The target was a VOC domain-containing protein, possibly a single domain of it, with this sequence: MNIARLDHLVLTVTDIQRSCDFYERVLGFGITSFEENRKALTFGNQKINLHEAGKEFEPKAKAPIPGSADLCFIAKEPLDDVVTHLRNLAIPIEEGPVVCTGATSSILSVYIRDPDENLIEISNEIKK

The binder was a 123-residue nanobody, which started as: EVQLVESGGGVVQPGGSLRLSCAASGFTSDEILMYWYRQAAGIERELIASIVDDENIIYVDSVKGRFTISRDNSENTMYLQMNSLRAEDTGLYYCAASEAVDRDLVGNPKKYWGQGTLVTVSS

A model of the two together, with the target as the first chain:
């Protein structure tokens, strides 16, 4: 068995529009709507599908709980510009800058919270 | 053990320039993030700049365009070139460093601190 990548995940949120507003404004994600009230966040070649807590579509995770995610996104912009952007939006940086181990290299990271208190790491890959 | 020694603090007039150095020794990791913090009287230390290498530098807004952080990779020496100094830049300037960790496995990286070097901007 040889899995190439994680294609997408489902994020369960308390308020879909609030989450869409956050990810679009803060992370520059695209918002895709399909059928009635189904939303996805898009970025790069990937997506995150959204479910509203208590109104999840079947089949679903056993315990779809808002705030249970810890996600890391690699930014194309230099992290210096990311930090300026976050401060201009008054988004608190909970931790960082720090250097951490990423999937393929060391990464320079800062950490923020989304509307459901999911932990969001925003990073640049450190090239050797 | 990682040791950090700051130097280059002093008294300077507004609009002047000063260059701080931080000599680092005892590194065992391949990648070290180095920081400059400052502490004005009566407030908490604040991060002002950090550097891994020439491509991975972060500044706070209040110093962008006036301060330049740099690093000599061969000597593990970090510098802070401070230009267009203002009275509000007065404070203790600390060098700090941390090593790369897998945060999900070991938690937050340990941060090492220097003793600080005083910068006074006054007429």
């Amino acid at each position: 068995m040889n899995i190439a990548r994680l294609d997408h995940l489902v994020l369960t949120v308390t308020d879909i529009q609030r989450s869409c507003d956050f990810y679009e404004r803060v992370l520059g994600f695209g918002i895709t709507s399909f059928e009635e009230n189904r939303k996805a966040l898009t970025f790069g070649n990937q997506k995150i599908n959204l479910h509203e807590a208590g109104k999840e579509f079947e089949p679903k995770a056993k315990a779809p709980i808002p705030g249970s995610a810890d996600l890391c996104f690699i930014a194309k912009e230099p992290l210096d510009d990311v930090v300026t952007h976050l401060r201009n939006l008054a988004i608190p940086i909970e931790e960082g800058p720090v250097v951490c181990t990423g999937a393929t290299s060391s990464i320079l990271s800062v950490y923020i919270r989304d509307p459901d208190e999911n932990l969001i790491e925003i990073s640049n890959e450190i090239k050797k | 053990e990682v040791q950090l020694v700051e130097s280059g603090g002093g008294v300077v007039q507004p609009g002047g320039s000063l260059r701080l150095s931080c000599a680092a020794s005892g590194f065992t990791s391949d990648e070290i993030l180095m920081y400059w913090y400052r502490q004005a009287a009566g407030i908490e230390r604040e991060l002002i700049a950090s550097i891994v290498d020439d491509e991975n530098i972060i500044y706070v807004d209040s110093v962008k365009g006036r301060f330049t952080i740099s690093r000599d990779n061969s000597e593990n020496t970090m510098y802070l070139q401070m230009n267009s100094l203002r009275a509000e830049d007065t404070g203790l300037y600390y060098c700090a460093a941390s090593e790369a960790v897998d945060r999900d496995l070991v938690g937050n990286p340990k941060k090492y601190w220097g003793q600080g070097t005083l910068v006074t901007v006054s007429s």

Residues are numbered sequentially along each chain, not by an antibody scheme. The site centred on the target's Pro97 and the strand from Val98 to Thr101, with Ser106, Leu108 and Ile126 nearby. It also took in a target helix carrying Leu79, Asp80, Val83, Thr84 and Arg87, and strands bearing Asp70, Tyr111 and Glu121. Every structure and outcome here is a model's prediction, not an experimental result. Each variant was built on, and compared with, the best design so far, called the parent.

The predicted effect of Glu31Ile in CDR1 with Asn56His in CDR2 was to strengthen binding. Glu31 had hydrogen-bonded to target Ser106, whereas isoleucine lay against both Ser106 and Ile126. Asn56 had only grazed the surface, but histidine leaned on target Ile126 and hydrogen-bonded to the Glu125 backbone. Covering the nonpolar Ile126 may have helped, though neither swap can be credited alone. Both were carried forward.

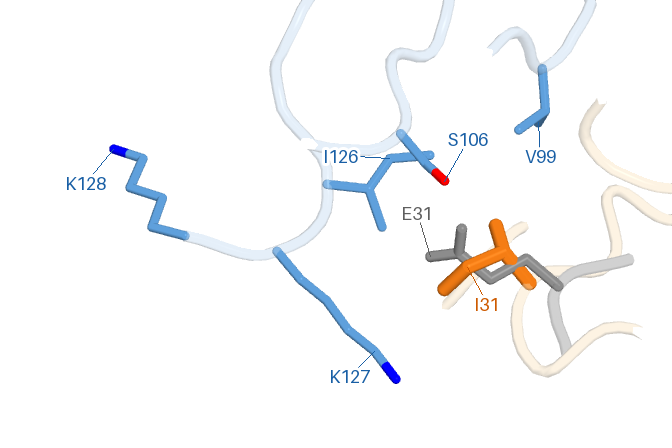
Glu31Ile is shown with the old side chain in gray, the new one in orange, and target residues including Val99, Ser106 and Ile126 in blue. These views use one predicted model apiece and draw its polar contacts as dashes; the text counts only contacts that most of the models share.

In the modelled complex, Ser50Phe with Ile57Lys, both in CDR2, was a strongly affinity-reducing change. Ser50 had made glancing contact with target Pro97, as had Ile57 with target Asp80. The variant could not be placed reliably, so its contacts are unknown. One possibility is that a phenyl ring needed more room than serine left.

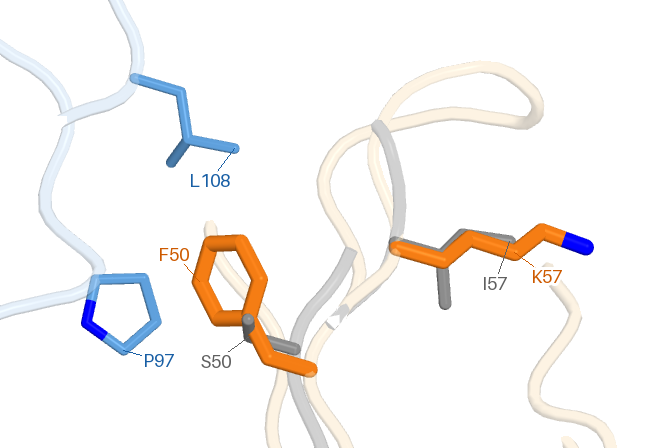
Ser50Phe and Ile57Lys are shown with target Pro97 and Leu108.

With Ser98Gln and Ala100Glu in CDR3, the binder was predicted to bind more strongly than the parent. Ser98 had lacked a steady partner, while glutamine reached target Val98 and Val99 and hydrogen-bonded to the latter's backbone. Glutamate kept alanine's contact with target Val99, added Cys100 and Ser106, and formed hydrogen bonds to Thr101 and Ser106. The longer side chains probably suited a strand offering both nonpolar surface and polar partners. This variant became the parent.

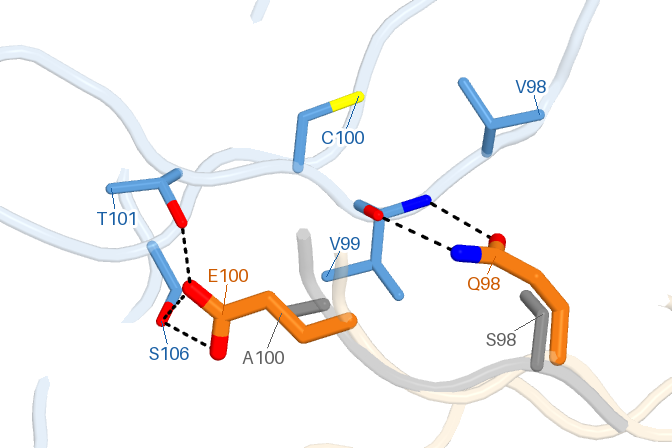
Ser98Gln and Ala100Glu appear beside target Val98 through Thr101 and Ser106.

Introducing Ser50Trp and Ile57Asn in CDR2 was expected to lower binding sharply. Tryptophan pressed against target Pro97 and Leu108, and asparagine lost the faint contact with target Asp80. Meanwhile binder Ile58 left target Pro97, and binder His56 and Tyr59 lost their hydrogen bonds to the target. The large ring may have gained its contacts by displacing its neighbours.

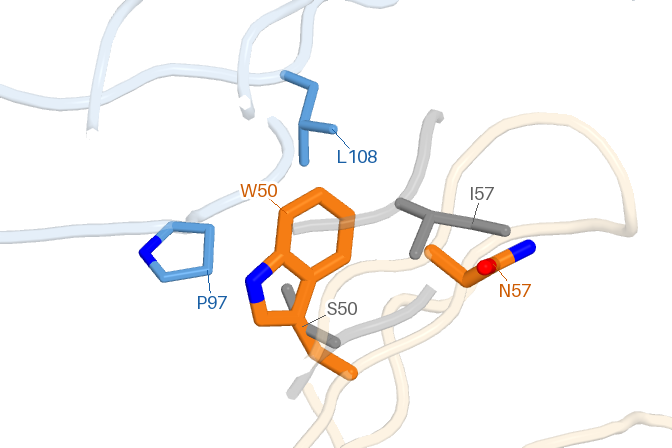
Ser50Trp and Ile57Asn are drawn with target Pro97 and Leu108.

What Leu33Gly in CDR1 and Asp102Asn in CDR3 did to predicted binding was weaken it greatly. Leu33 had nestled among target Pro97, Val98, Val99 and Leu108, but glycine, having no side chain, only brushed Val99. Binder position 102 lost a marginal contact with target Thr101. The nanobody shifted, and its Tyr35 moved its hydrogen bond from the backbone of target Pro97 to that of Val99, suggesting that leucine had helped seat the binder.

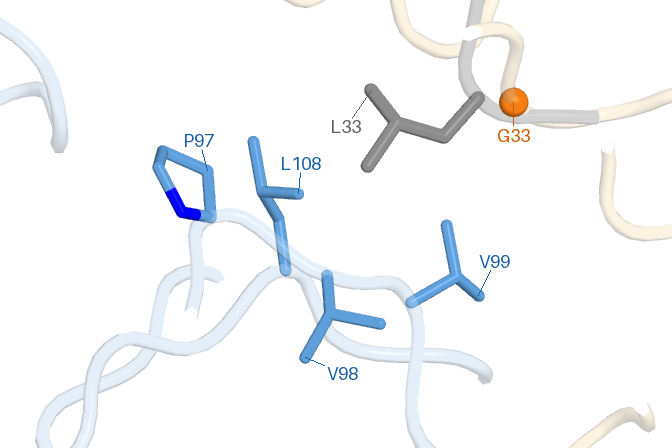
Leu33Gly is shown among target Pro97, Val98, Val99 and Leu108.

The CDR1 pair Leu33Trp and Tyr35Ser was computed to reduce affinity by a wide margin. It replaced both the well-enclosed leucine and the tyrosine that bonded to the backbone of target Pro97, and no dependable binding arrangement emerged. Tryptophan may have been too bulky, serine too short, or both.

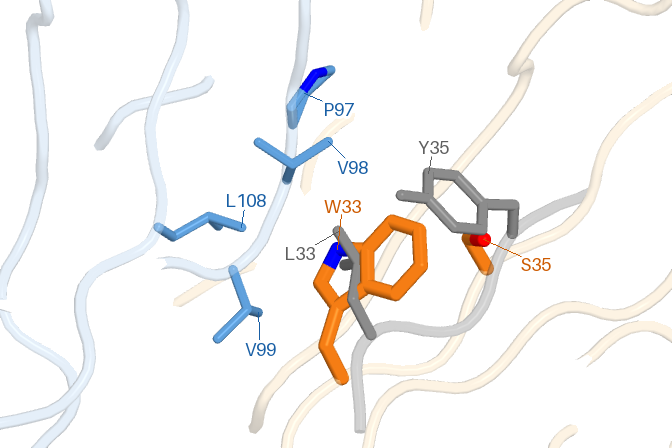
Leu33Trp and Tyr35Ser appear with target Pro97, Val98, Val99 and Leu108.

Carrying Ile31Tyr in CDR1 and Tyr59Asp in CDR2, the binder was predicted to bind more weakly than the parent. Ile31 had rested on target Val99 and Ser106, whereas tyrosine met Ser106 and Ile126. Binder position 59 kept its backbone hydrogen bond to target Asp80 but now put a negative charge near that carboxylate. The framework also lost the Asp61 salt bridge to target Arg87 and the Lys64 hydrogen bond to target Thr84. Repulsion along the helix is a plausible cause, though the tyrosine may have contributed.

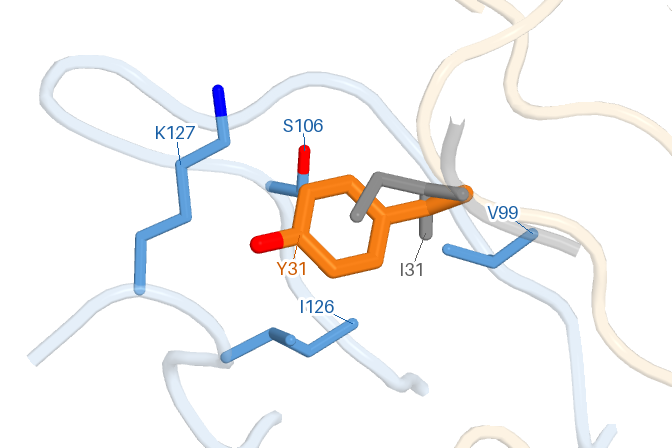
Ile31Tyr is drawn near target Val99, Ser106 and Ile126.

Introducing Asp53Thr in CDR2 and Val101Leu in CDR3 lowered predicted binding. Threonine gave up a light touch on target Ile126. Leucine retained valine's backbone pairing with target Thr101 and extended it to Val99. These contacts do not explain the decline.

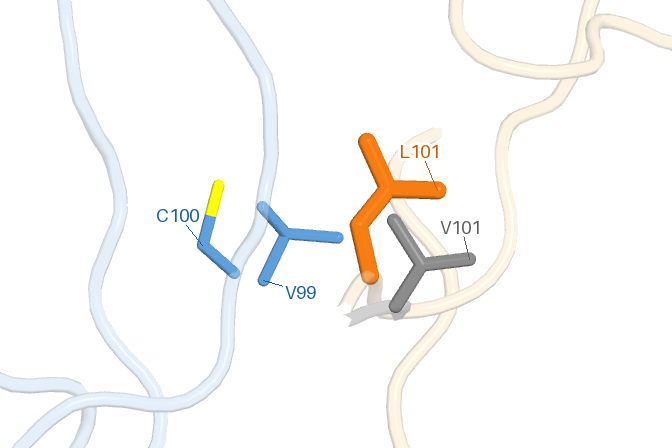
Val101Leu is shown beside target Val99 and Cys100.

The effect of His56Asn in CDR2 with Glu100Val in CDR3 was to leave predicted binding about as it was. Asparagine exchanged histidine's contacts at target Glu125 and Ile126 for one with Leu108. Valine lost glutamate's hydrogen bonds but lay along target Val99, Cys100 and Thr101. Those bonds thus seemed dispensable, although the swaps could have offset each other. The parent was kept.

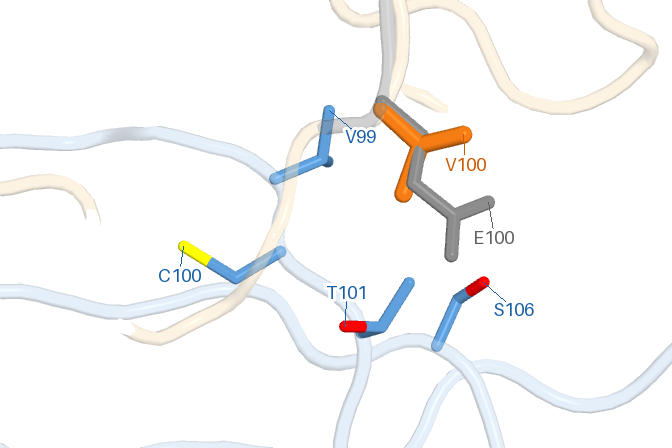
Glu100Val appears with target Val99, Cys100, Thr101 and Ser106.

For the modelled complex, Tyr35Arg in CDR1 with Arg103Lys in CDR3 was a heavily affinity-reducing change. Arg35 preserved the hydrogen bond to the backbone of target Pro97, and Lys103 formed a salt bridge with target Glu121 where arginine had paired with Glu95. Binder Gln98 no longer rested on target Val99, and binder Glu100 lost its hydrogen bond to target Thr101. Such modest changes hardly account for so large a drop.

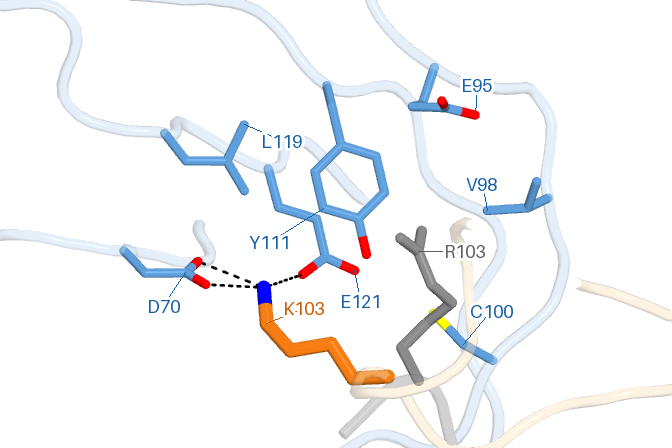
Arg103Lys is drawn with target residues including Asp70, Glu95, Tyr111 and Glu121.

With Leu33Tyr in CDR1 and Asp53Glu in CDR2, the binder was expected to bind far more weakly than the parent. Of leucine's target partners, tyrosine kept only Val99, while Glu53 made fuller contact with target Ile126. The nanobody shifted, its Tyr35 again switching to the backbone of target Val99 and its His56 losing the bond to target Glu125. Similar shifts with glycine and tyrosine suggest that position 33 depended on a close match of size and shape.

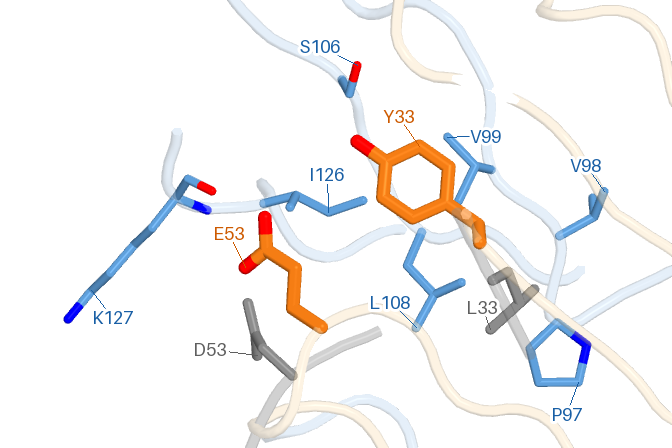
Leu33Tyr and Asp53Glu are shown with target residues including Pro97, Val99, Leu108 and Ile126.

Introducing His56Val and Ile58Asp in CDR2 lowered computed binding steeply. Ile58 had sat against target Leu79, Asp80, Pro97 and Leu108, and His56 had engaged target Glu125 and Ile126. The variant's placement was too uncertain to interpret. Aspartate would probably be costly to bury in a largely nonpolar patch beside another acid.

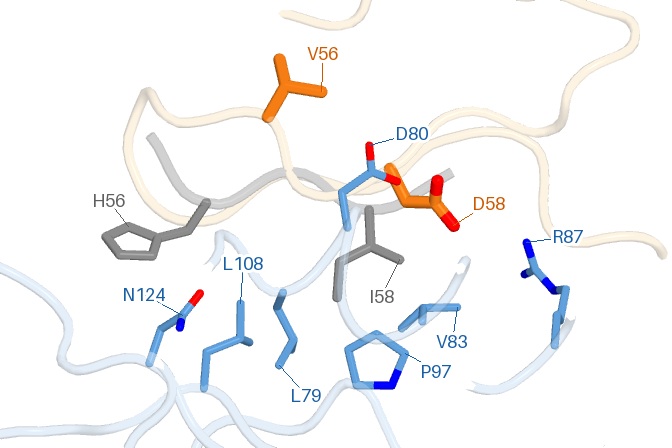
His56Val and Ile58Asp appear with target residues including Leu79, Asp80, Pro97 and Leu108.

What Leu33Asp in CDR1 and Glu99Gln in CDR3 did was weaken predicted binding severely. Binder Glu99 had only skimmed target Val99, while Leu33 had occupied the hydrophobic centre of the site. No trustworthy complex was obtained, but placing a charge in that centre seems the likelier problem.

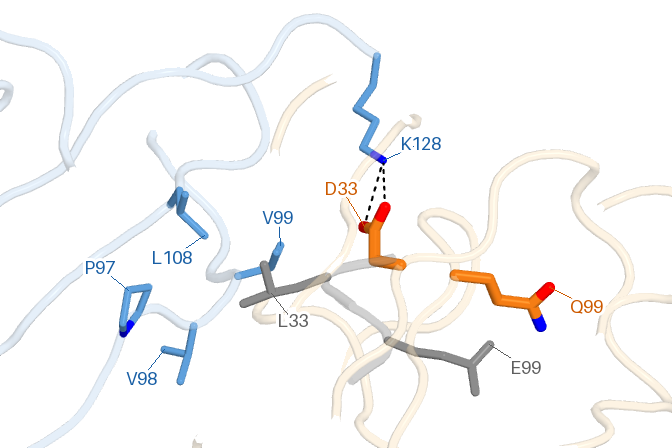
Leu33Asp and Glu99Gln are drawn with target Pro97 through Val99, Leu108 and Lys128.

In the modelled complex, Asp54Glu in CDR2 with Pro109Ala in CDR3 was an affinity-enhancing change. Position 54 had no steady target partner before or after, and alanine dropped proline's faint contacts with target Glu95 and Val98. Elsewhere, binder Arg103 traded its salt bridge with target Glu95 for bridges to Asp70 and Glu121, and its backbone bonded to target Thr101. Binder Gln98 eased off target Val99, and binder Glu100 lost its bond to target Thr101. Removing the rigid proline may have let CDR3 settle differently, but the swaps were not tested separately. Both passed into the new parent.

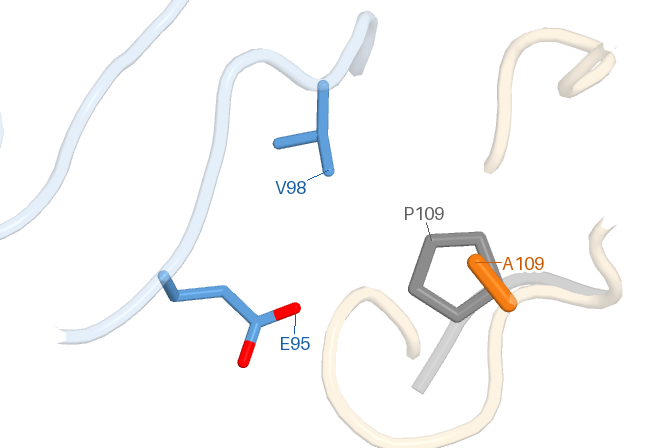
Pro109Ala is shown with target Glu95 and Val98.

Given Ile58Ser in CDR2 and Glu100Thr in CDR3, the binder was predicted to bind much more weakly than the parent. Isoleucine had spanned target Leu79, Asp80, Val83, Pro97 and Leu108, but serine scarcely reached Asp80. Threonine stayed against target Val99 and Cys100 without bonding to Ser106, and binder Val101 lost its backbone pairing with target Val99. Since valine had seemed tolerable at binder position 100, the lost isoleucine was the stronger suspect.

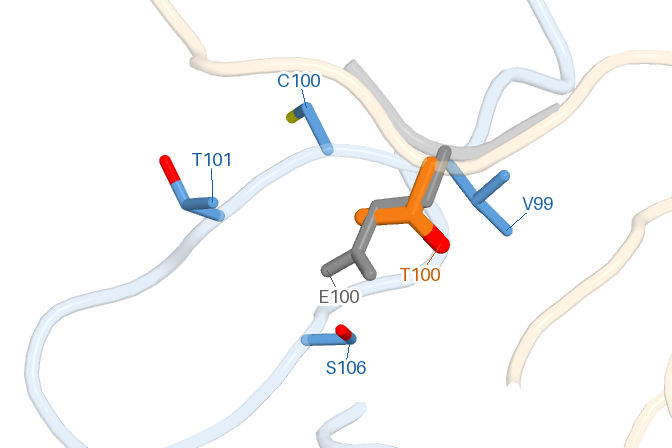
Glu100Thr appears beside target Val99, Cys100, Thr101 and Ser106.

Introducing Val52Phe and Ile58Asp in CDR2 was expected to lower binding. Aspartate retained only the like-charged Asp80 among isoleucine's target partners. Phenylalanine added target Leu108 to valine's contact with Ile126, while binder Ile31 and His56 lost some of their earlier contacts. The decline was milder than in the other position 58 variants, perhaps because the ring restored some nonpolar contact.

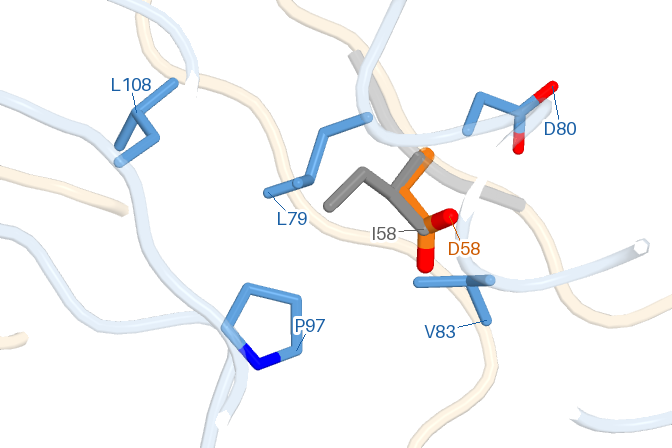
Ile58Asp is drawn among target Leu79, Asp80, Val83, Pro97 and Leu108.

The computed effect of Gln98Leu and Arg103Val in CDR3 was to weaken binding. Leucine still touched target Val98, but its side chain could not hydrogen-bond to the Val99 backbone. Valine kept contact with target Cys100 while losing arginine's salt bridges to Asp70 and Glu121 and its bonds to Thr101 and Tyr111. Either loss of polar contacts could have mattered.

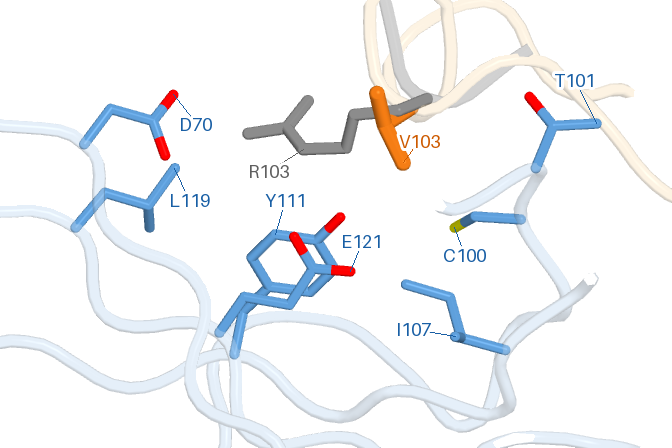
Arg103Val is shown with target residues including Asp70, Cys100, Tyr111 and Glu121.

Ile57Leu in CDR2 with Glu100Gln in CDR3 was predicted to be a roughly affinity-neutral change. Leucine, like isoleucine, merely grazed target Asp80. Glutamine reproduced glutamate's contacts with target Val99 and Cys100 and its hydrogen bond to Ser106, suggesting that the negative charge was unnecessary. The parent was retained.

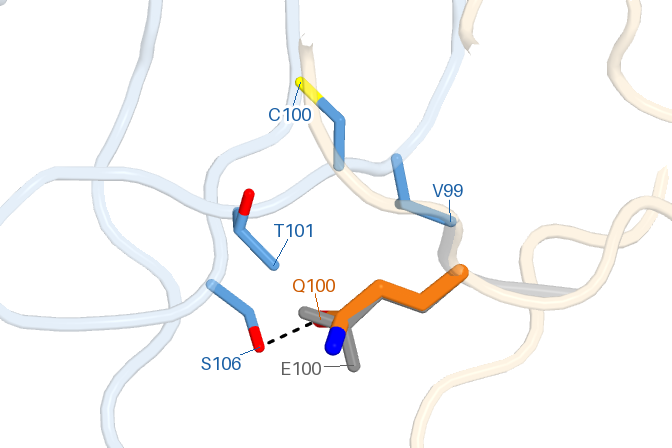
Glu100Gln appears with target Val99, Cys100, Thr101 and Ser106.

The best design overall combined Glu31Ile, Asp54Glu, Asn56His, Ser98Gln, Ala100Glu and Pro109Ala. It was predicted to bind far better than the starting nanobody, with a confidently modelled interface. Its sequence was: EVQLVESGGGVVQPGGSLRLSCAASGFTSDIILMYWYRQAAGIERELIASIVDEEHIIYVDSVKGRFTISRDNSENTMYLQMNSLRAEDTGLYYCAAQEEVDRDLVGNAKKYWGQGTLVTVSS

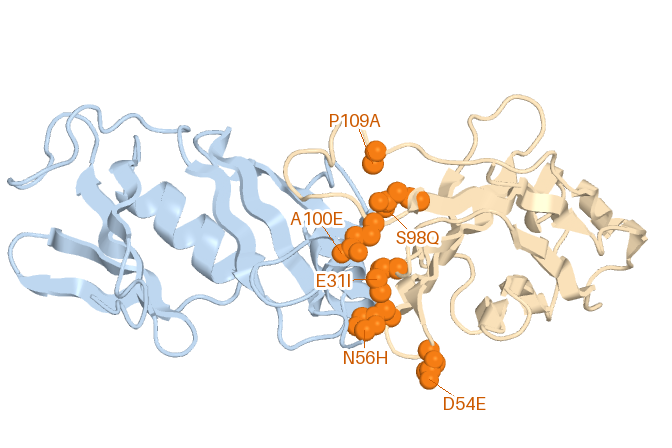
The whole final complex is shown with the target in pale blue, the binder in pale orange, and side chains that differ from the start as orange spheres.

Because the swaps came in pairs, lessons about single positions remain inferences. Most consistently, the predictions favoured medium-sized aliphatic side chains around target Pro97 and Leu108, namely the binder's Leu33 and Ile58, accompanied by Tyr35 and a small residue at 50. Binder Ile31, Val52 and His56 covered target Ile126, while binder Tyr59, Asp61 and Lys64 supplied polar contacts to the helix.

In CDR3, the predictions favoured Gln98 and Val101 bonding to the target strand's backbone, and Arg103 reaching target Asp70, Tyr111 and Glu121, an arrangement seen once binder Ala109 and Glu54 were present. Binder position 100 appeared more permissive, accepting glutamate, glutamine or valine. The predictions argued against glycine, aromatics or an acid at binder position 33, bulky rings at 50, serine or aspartate at 58, an acid at 59 beside target Asp80, and the tested replacements of the binder's Tyr35 and Arg103.